# Nanobody variants against propanediol dehydratase

The target, propanediol dehydratase from Fusobacteriaceae (possibly a single domain of it): MRREKEKIGINVFYSSKVDINGKLSNILWGIEEEEIPYILIQSEDTDAKIMGSTASKSSKLGVGIGIGEKEVTLYQEKLEMDKPLFRYDLDSDENILRAVGVNGARLIKGNPFIIPEMTGGK

The starting nanobody: QVQLQESGGGLVQAGGSLRLSCAASGRTDVIPIMGWYRQAPGKEREFVATITIGGRTNYADSVKGRFTISRDNAKNTVYLQMNSLKPEDTAVYYCAAFVGFIPGSRLGNTGEVDYWGQGTQVTVSS

Here is the predicted structure of the unmutated complex.
């Protein structure tokens, strides 16, 4: 049943077709090191923008992360679906992936974002 | 659903050691926090220890330095090494799983736990 909707945290939706235990777990570690709760939910969607936007709108904190087959996205609940706050390729290095989680938490805290150094995003 | 199965409980003399194991099965490929709680007869279930998928640990003050929690992510299994056991450690030990992360200050609230095991009895004789 849907007990997860009663919890407060960043909603992290991930596709059943990705390995969340591997390199992508760095996203979760980023949220954890900022001491912000998150709820991890496997989704039948494969599109990171759909998942991230939906996750943010269902979160009481208004922040969502989508982990799809091709990319990772970070949303605040008021953003349009085609305009994620951050978007990176799924095969980004671990430091970039961790920064997605850190920045999700920092969005809640009102802290400055960390800016990953990469050329392939956007 | 997650199913949790504990093992390793038993009877031990004060000063002895036991190692508890808890294997998770079912429809999970990630369990962000696993841990242990315990309940002595006539008392409320209390927090003992947790470990996150990243390896961060939390311990109740009463067990720090004596108990060590660890996990094997490939096997979805959590372990509790209990050393220097005391009669007051006597309790049913319950494996616990959280499908999300919560800060350590909230671990004492058993309502936050998403899944419980059936429990394994640990009895420490004087």
């Amino acid at each position: 049943m849907r007990r997860e909707k009663e919890k407060i945290g960043i909603n992290v939706f991930y596709s059943s077709k990705v390995d969340i235990n591997g390199k992508l777990s760095n996203i979760l570690w980023g949220i954890e090191e900022e001491e912000i709760p998150y709820i991890l939910i496997q989704s039948e969607d494969t599109d990171a923008k759909i998942m991230g936007s939906t996750a943010s709108k269902s979160s009481k904190l208004g922040v969502g992360i989508g982990i799809g087959e091709k990319e990772v996205t970070l949303y605040q609940e008021k953003l349009e679906m085609d305009k994620p706050l951050f978007r990176y390729d799924l095969d980004s290095d671990e430091n970039i992936l961790r920064a997605v989680g850190v920045n999700g938490a920092r969005l809640i805290k009102g802290n400055p974002f960390i800016i990953p150094e990469m050329t392939g995003g956007k | 659903q997650v199913q949790l199965q504990e093992s390793g409980g038993g009877l031990v003399q004060a000063g002895g050691s036991l190692r508890l194991s808890c294997a998770a099965s079912g429809r999970t490929d990630v369990i962000p926090i696993m841990g242990w709680y315990r309940q002595a007869p006539g008392k409320e279930r209390e927090f003992v220890a947790t470990i996150t998928i990243g390896g961060r640990t939390n311990y109740a003050d009463s067990v720090k330095g004596r108990f060590t929690i660890s996990r094997d992510n490939a096997k979805n299994t959590v372990y509790l090494q209990m050393n220097s056991l005391k009669p007051e450690d006597t309790a049913v030990y319950y494996c616990a799983a959280f499908v999300g992360f919560i800060p350590g200050s909230r671990l004492g609230n058993t309502g936050e736990v998403d899944y419980w095991g059936q429990g394994t009895q640990v009895t420490v004789s004087s």

The target's site pairs a helix carrying Leu28, Trp29 and Glu32 with a strand carrying Tyr38 and Leu40. The loop of Glu35, Ile36 and Pro37 joins them, and Lys7 and Asn21 offer further polar contacts. Numbering runs sequentially along each chain, without an antibody scheme.

All structures and outcomes here are computed, and none is measured in a lab. Each variant is built on, and compared with, the best design so far, called the working design.

1. V30M/G100M changes two binder loops. In CDR1, Val30 rests against the target's Ile20 and Leu40, while Gly100 in CDR3 skims the strand. The prediction suggests essentially unchanged binding, so the starting design stays. Neither methionine can be placed reliably, which leaves the tie unexplained.

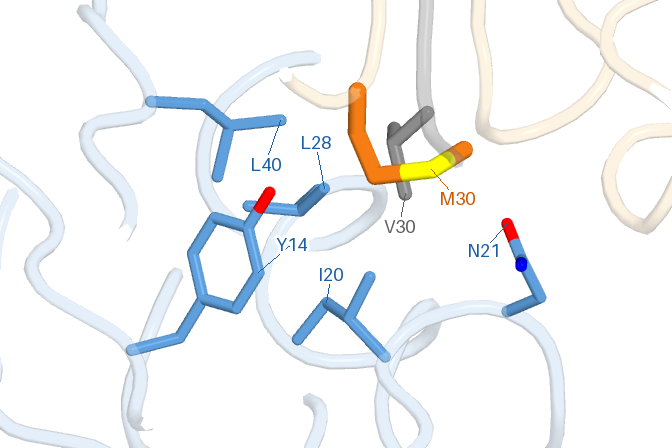
V30M beside target Tyr14, Ile20, Asn21 and Leu40, with the old side chain gray, the new one orange and target residues blue. Each close-up shows one of several predicted models, with close polar atoms joined by dashes; a bond that most other predictions lack is treated as absent in the text.

2. G54T/V99L replaces CDR2's Gly54, which grazes target Trp29 and Glu32, and CDR3's Val99, which shares a backbone hydrogen bond with target Leu40. With this pair, the modelled complex strengthens greatly, and the variant becomes the working design. Thr54 nestles against Ser25, Leu28, Trp29 and Glu32 on the target helix and hydrogen-bonds to Glu32. Leu99 only brushes the strand, and CDR1 loses some packing. Filling the space beside the helix plausibly drives the gain, though neither change is tested alone.

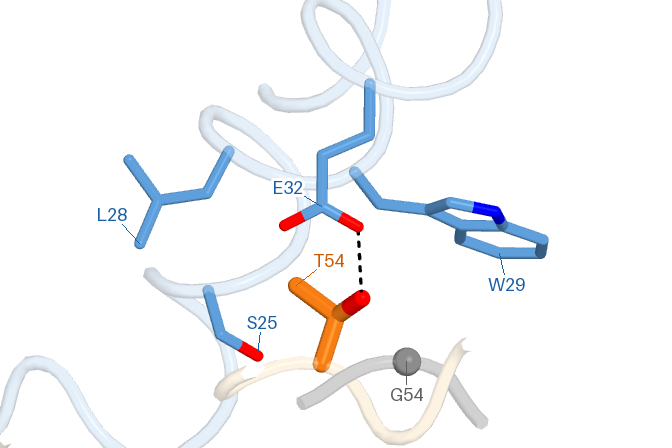
G54T with target Ser25, Leu28, Trp29 and Glu32.

3. F101N alters CDR3's Phe101, which lies against target Glu32, Ile36, Pro37 and Tyr38 and hydrogen-bonds to Tyr38, backbone to backbone. The change seems to hurt predicted binding badly. No dependable bound arrangement emerges, but a small polar amide is probably a poor substitute for a broad nonpolar ring.

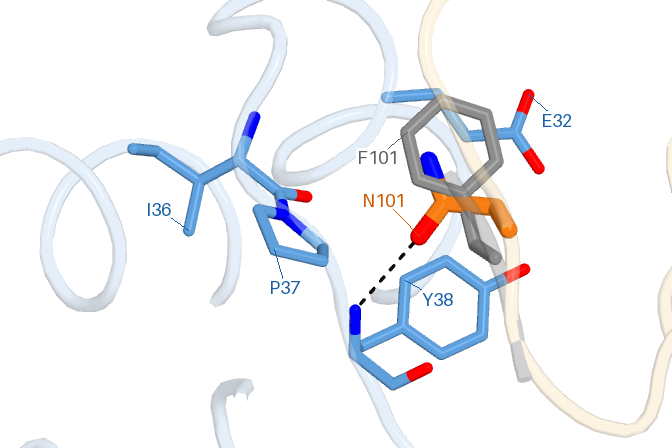
F101N with target Glu32, Ile36, Pro37 and Tyr38.

4. F101V puts a small hydrophobic side chain in place of the same ring, between the target's helix and strand. Against the working design, it is predicted to lose heavily on binding. Val101 keeps the backbone bond and still meets target Glu32 and Tyr38, but no longer reaches Ile36 or Pro37. Size appears to matter as well as hydrophobicity.

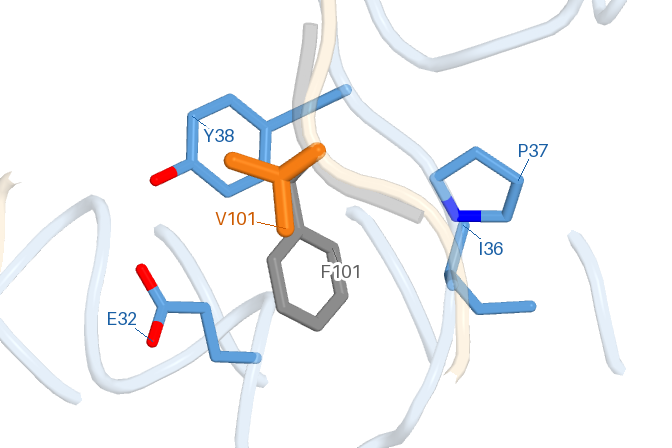
F101V with target Glu32, Ile36, Pro37 and Tyr38.

5. F101Y/G104Y adds a hydroxyl to that ring and enlarges CDR3's Gly104, which lightly touches target Glu35. The calculation points to much poorer binding. Tyr101 retains the backbone bond and most of the packing, losing target Pro37, while Tyr104 hardly engages Glu35. The hydroxyl may be costly to bury, or the loop may need its glycine; the pair cannot separate these explanations.

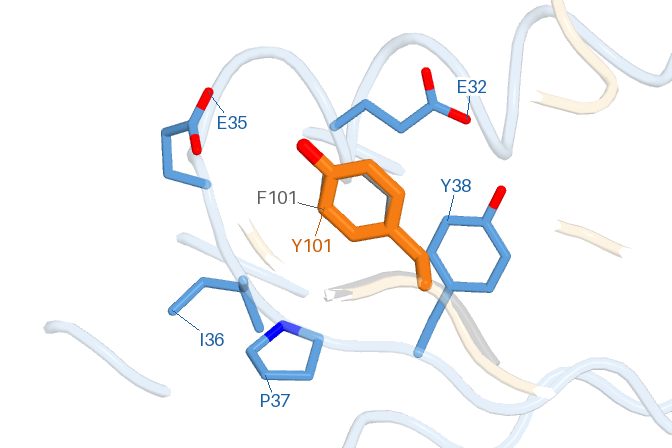
F101Y with target Glu32, Glu35, Ile36, Pro37 and Tyr38.

6. P32Y replaces the CDR1 proline that sits on target Leu40. As a result, the complex is expected to weaken sharply. The tyrosine's placement is uncertain, although a large ring may simply not fit where the compact proline does.

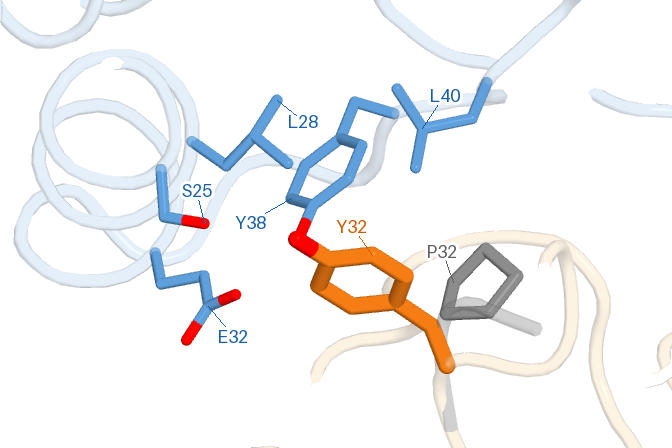
P32Y with target Leu28, Glu32, Tyr38 and Leu40.

7. T54V swaps a hydroxyl for a methyl on binder Thr54, which lies along the target helix and hydrogen-bonds to Glu32. This seems to matter little for predicted binding, and threonine stays. Val54 keeps contact with target Ser25 and Trp29 but gives up Leu28 and Glu32, while binder Pro32 regains target Tyr38. The hydrogen bond thus looks dispensable when a similarly shaped side chain occupies the spot.

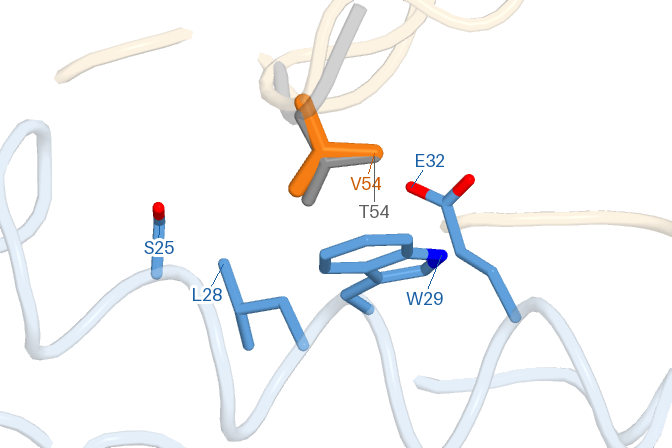
T54V with target Ser25, Leu28, Trp29 and Glu32.

8. T52R puts a positive charge in place of CDR2's Thr52, which both touches and hydrogen-bonds to target Glu32. In predicted binding, it falls far behind the working design. Despite its opposite charge, Arg52 scarcely meets Glu32, and binder Ile53 and Thr54 lose helix contacts even as CDR1 recovers some packing. Arginine is probably too long for this close approach.

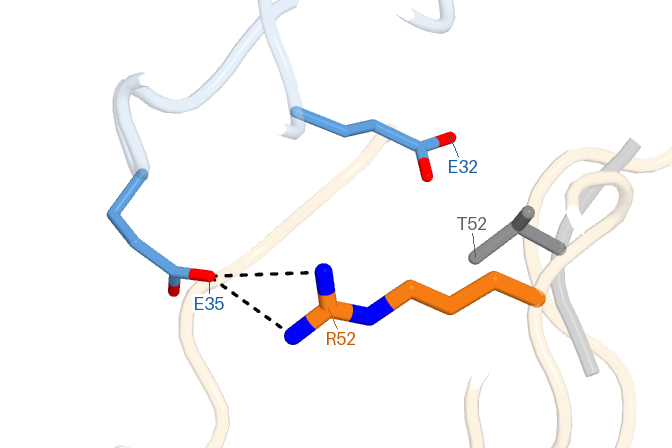
T52R with target Glu32 and Glu35.

9. V30G removes a CDR1 side chain that now only grazes target Tyr14, Ile20, Asn21 and Leu40. Modelling suggests better binding, and the change joins the working design. Gly30 itself makes little contact, but neighbouring Asp29 gains hydrogen bonds to target Tyr14 and Gln42. Binder Pro32 picks up target Tyr38, while Phe101 loses target Pro37. Glycine may let CDR1 settle into a more useful shape.

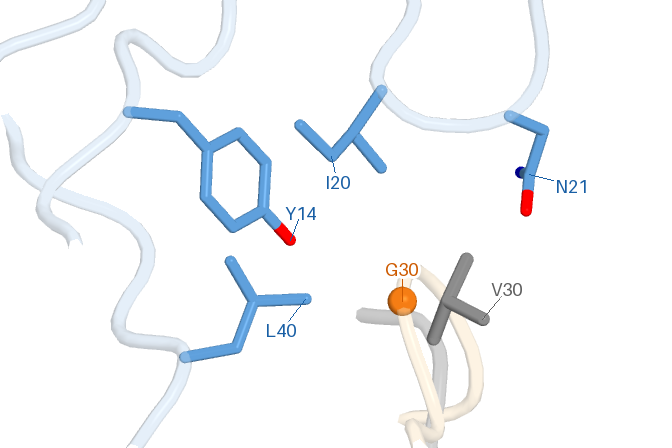
V30G with target Tyr14, Ile20, Asn21 and Leu40.

10. F101V comes up again in the updated design, where binder Phe101 contacts target Glu32, Glu35, Ile36 and Tyr38. Owing to this change, the computed complex weakens greatly. This time valine has no reliable placement. The altered CDR1 apparently does not relieve the need for the ring.

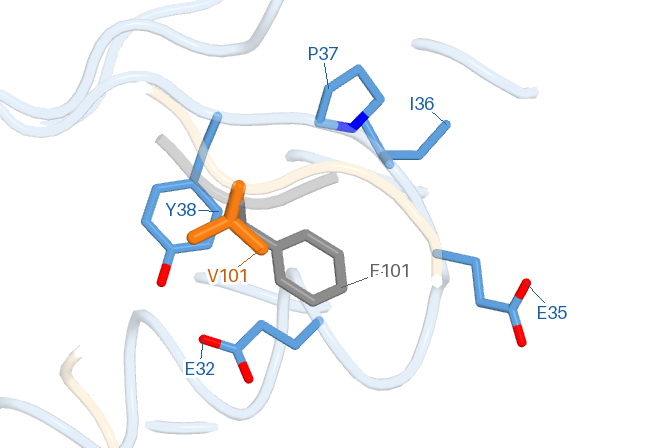
F101V with target Glu32, Glu35, Ile36, Pro37 and Tyr38.

11. G104L gives a side chain to binder Gly104, at the fringe of target Glu35. It appears to do serious harm to predicted binding. Leu104 finds no consistent partner on the target, so direct contacts explain little. CDR3 may rely on a backbone shape that glycine adopts more easily than bulky residues do.

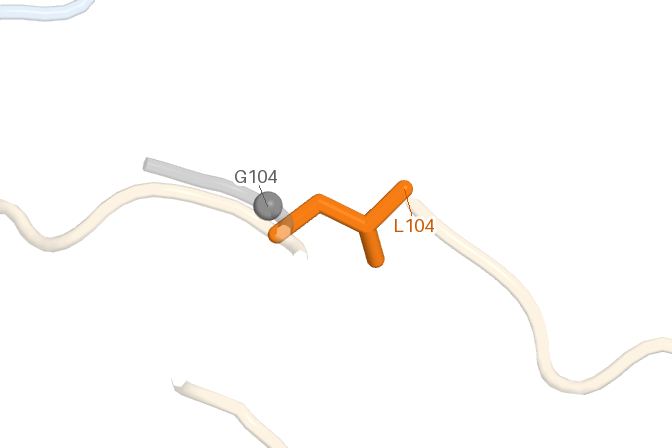
G104L, with no target residue near enough to be drawn.

12. F101Y/D114Y changes the binder ring beside target Tyr38 along with CDR3's Asp114, which forms a salt bridge with target Lys7. Compared with the working design, the pair is expected to bind far less well, and its bound geometry is unresolved. Tyrosine cannot supply aspartate's charge, and the hydroxyl at position 101 may also be unwelcome, but the loss cannot be assigned to either.

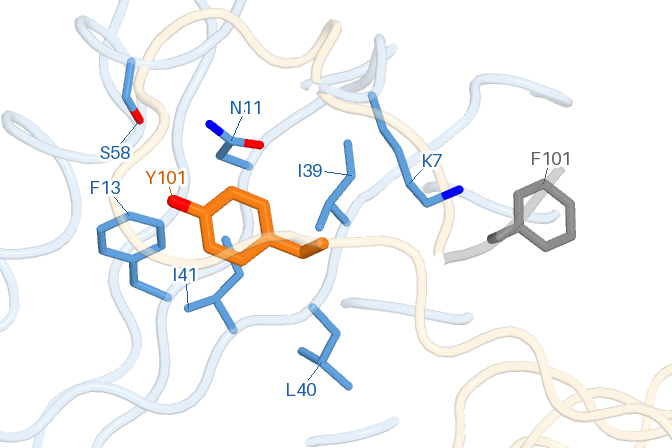
F101Y, with the variant laid onto the earlier design's pose and target Lys7, Asn11, Phe13, Ile39 and Ile41 among the residues drawn.

13. F101R brings a long, charged side chain to where binder Phe101 meets target Glu32, Glu35, Ile36 and Tyr38. The prediction indicates much weaker binding and yields no trustworthy placement. Although two of those partners are acidic, the spot seems to suit a nonpolar ring better than a complementary charge.

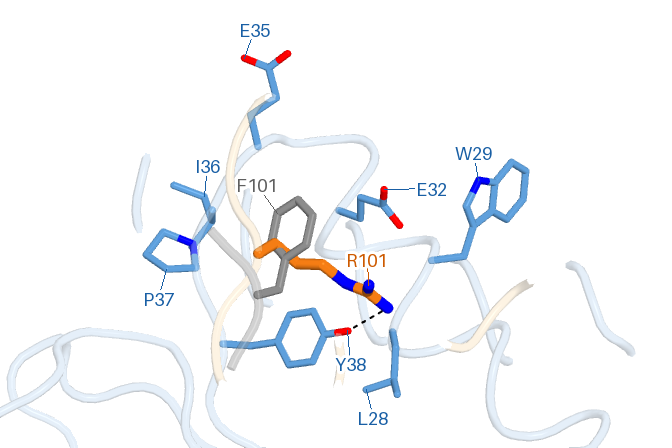
F101R with target Trp29, Glu32, Glu35, Ile36 and Tyr38.

14. P32V replaces binder Pro32, now resting on target Tyr38 and Leu40. With valine, the modelled complex strengthens, and the change is carried forward. Val32 keeps both partners. Elsewhere, binder Arg56 reaches target Glu33 and framework Asn73 hydrogen-bonds to target Asn21. Binder Asp29 trades its recently gained hydrogen bonds for packing on target Gln42, and Ile53 leaves target Leu28. Valine may preserve a compact fit while freeing the backbone to adjust.

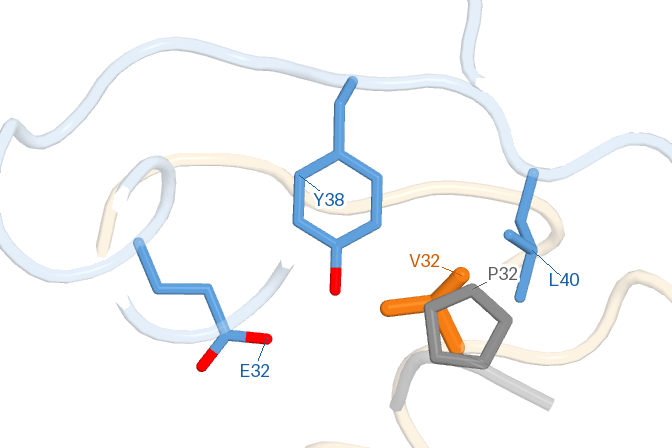
P32V with target Glu32, Tyr38 and Leu40.

15. R56N shortens and neutralizes CDR2's Arg56, which lies across target Trp29, Glu32 and Glu33. The change seems to make little difference to computed binding, so arginine remains. Asn56 has only a glancing contact with Glu32, suggesting that arginine's packing brings little net benefit.

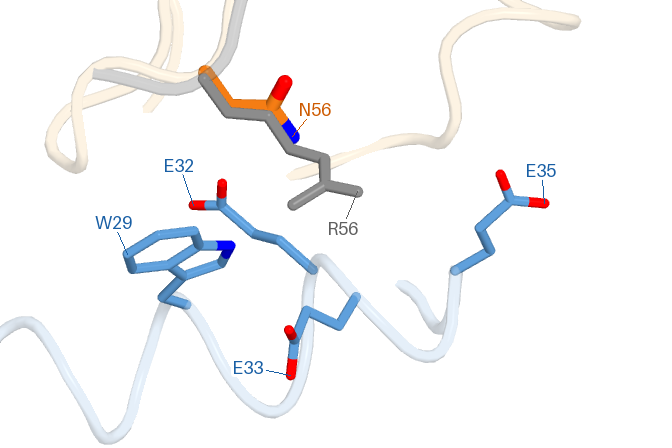
R56N with target Trp29, Glu32, Glu33 and Glu35.

16. F101S/D114G removes both the binder ring beside target Ile36 and Tyr38 and the charge paired with target Lys7. Against the working design, it loses by a wide margin in predicted binding. Neither new residue can be located with confidence. The other variants at position 101 suggest that losing the ring could be enough, leaving Asp114's contribution unknown.

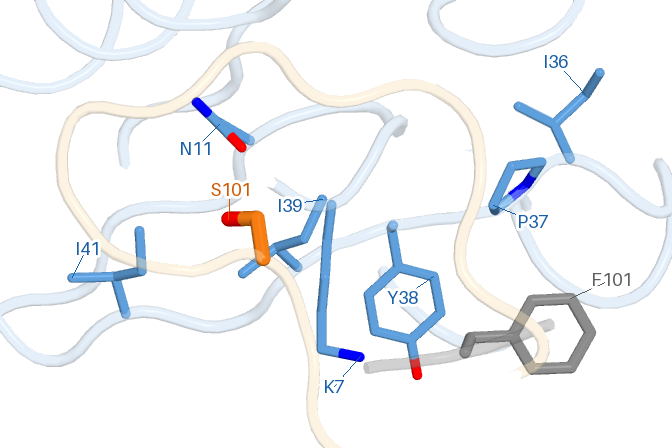
F101S, with the variant laid onto the earlier design's pose and target Lys7, Ile36, Pro37 and Tyr38 among the residues drawn.

The best design overall is variant 14, which carries V30G/P32V/G54T/V99L. Its interface is modelled with confidence, and its predicted binding is far better than that of the starting nanobody.

Its sequence: QVQLQESGGGLVQAGGSLRLSCAASGRTDGIVIMGWYRQAPGKEREFVATITITGRTNYADSVKGRFTISRDNAKNTVYLQMNSLKPEDTAVYYCAAFLGFIPGSRLGNTGEVDYWGQGTQVTVSS

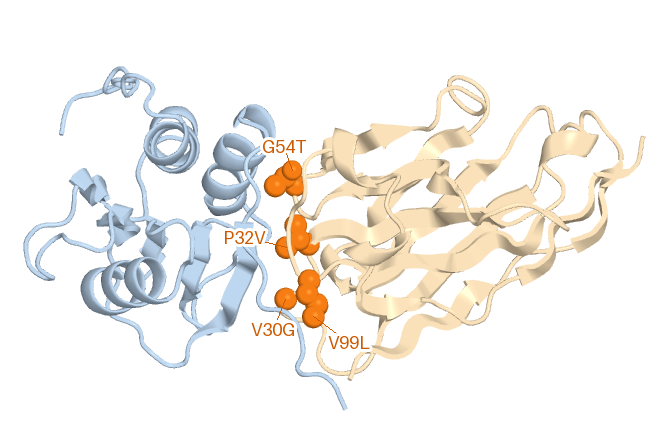
The whole final complex, with the target pale blue, the binder pale orange and side chains that differ from the start shown as orange spheres.

Above all, the predictions favor phenylalanine at binder position 101, lying between the target's helix and strand with its backbone bonded to Tyr38. Asparagine, valine and arginine each do much worse there. Variants with tyrosine or serine also fare poorly, though always alongside a second change.

Along the target helix, they favor short side chains: threonine at binder position 52 to meet Glu32, and threonine or valine at 54 against Trp29, bearing in mind that Thr54 arrives together with Leu99. Position 56 accepts either arginine or asparagine. In CDR1, the preference is for glycine at 30 and a compact, hydrophobic valine at 32 over target Tyr38 and Leu40. Binder Asp114 and its salt bridge to target Lys7 are reasonable to keep, although no variant isolates their value.

The changes to avoid, by these predictions, are adding bulk at binder positions 32 or 104 and placing arginine at 52 or 101, however inviting the target's nearby glutamates look.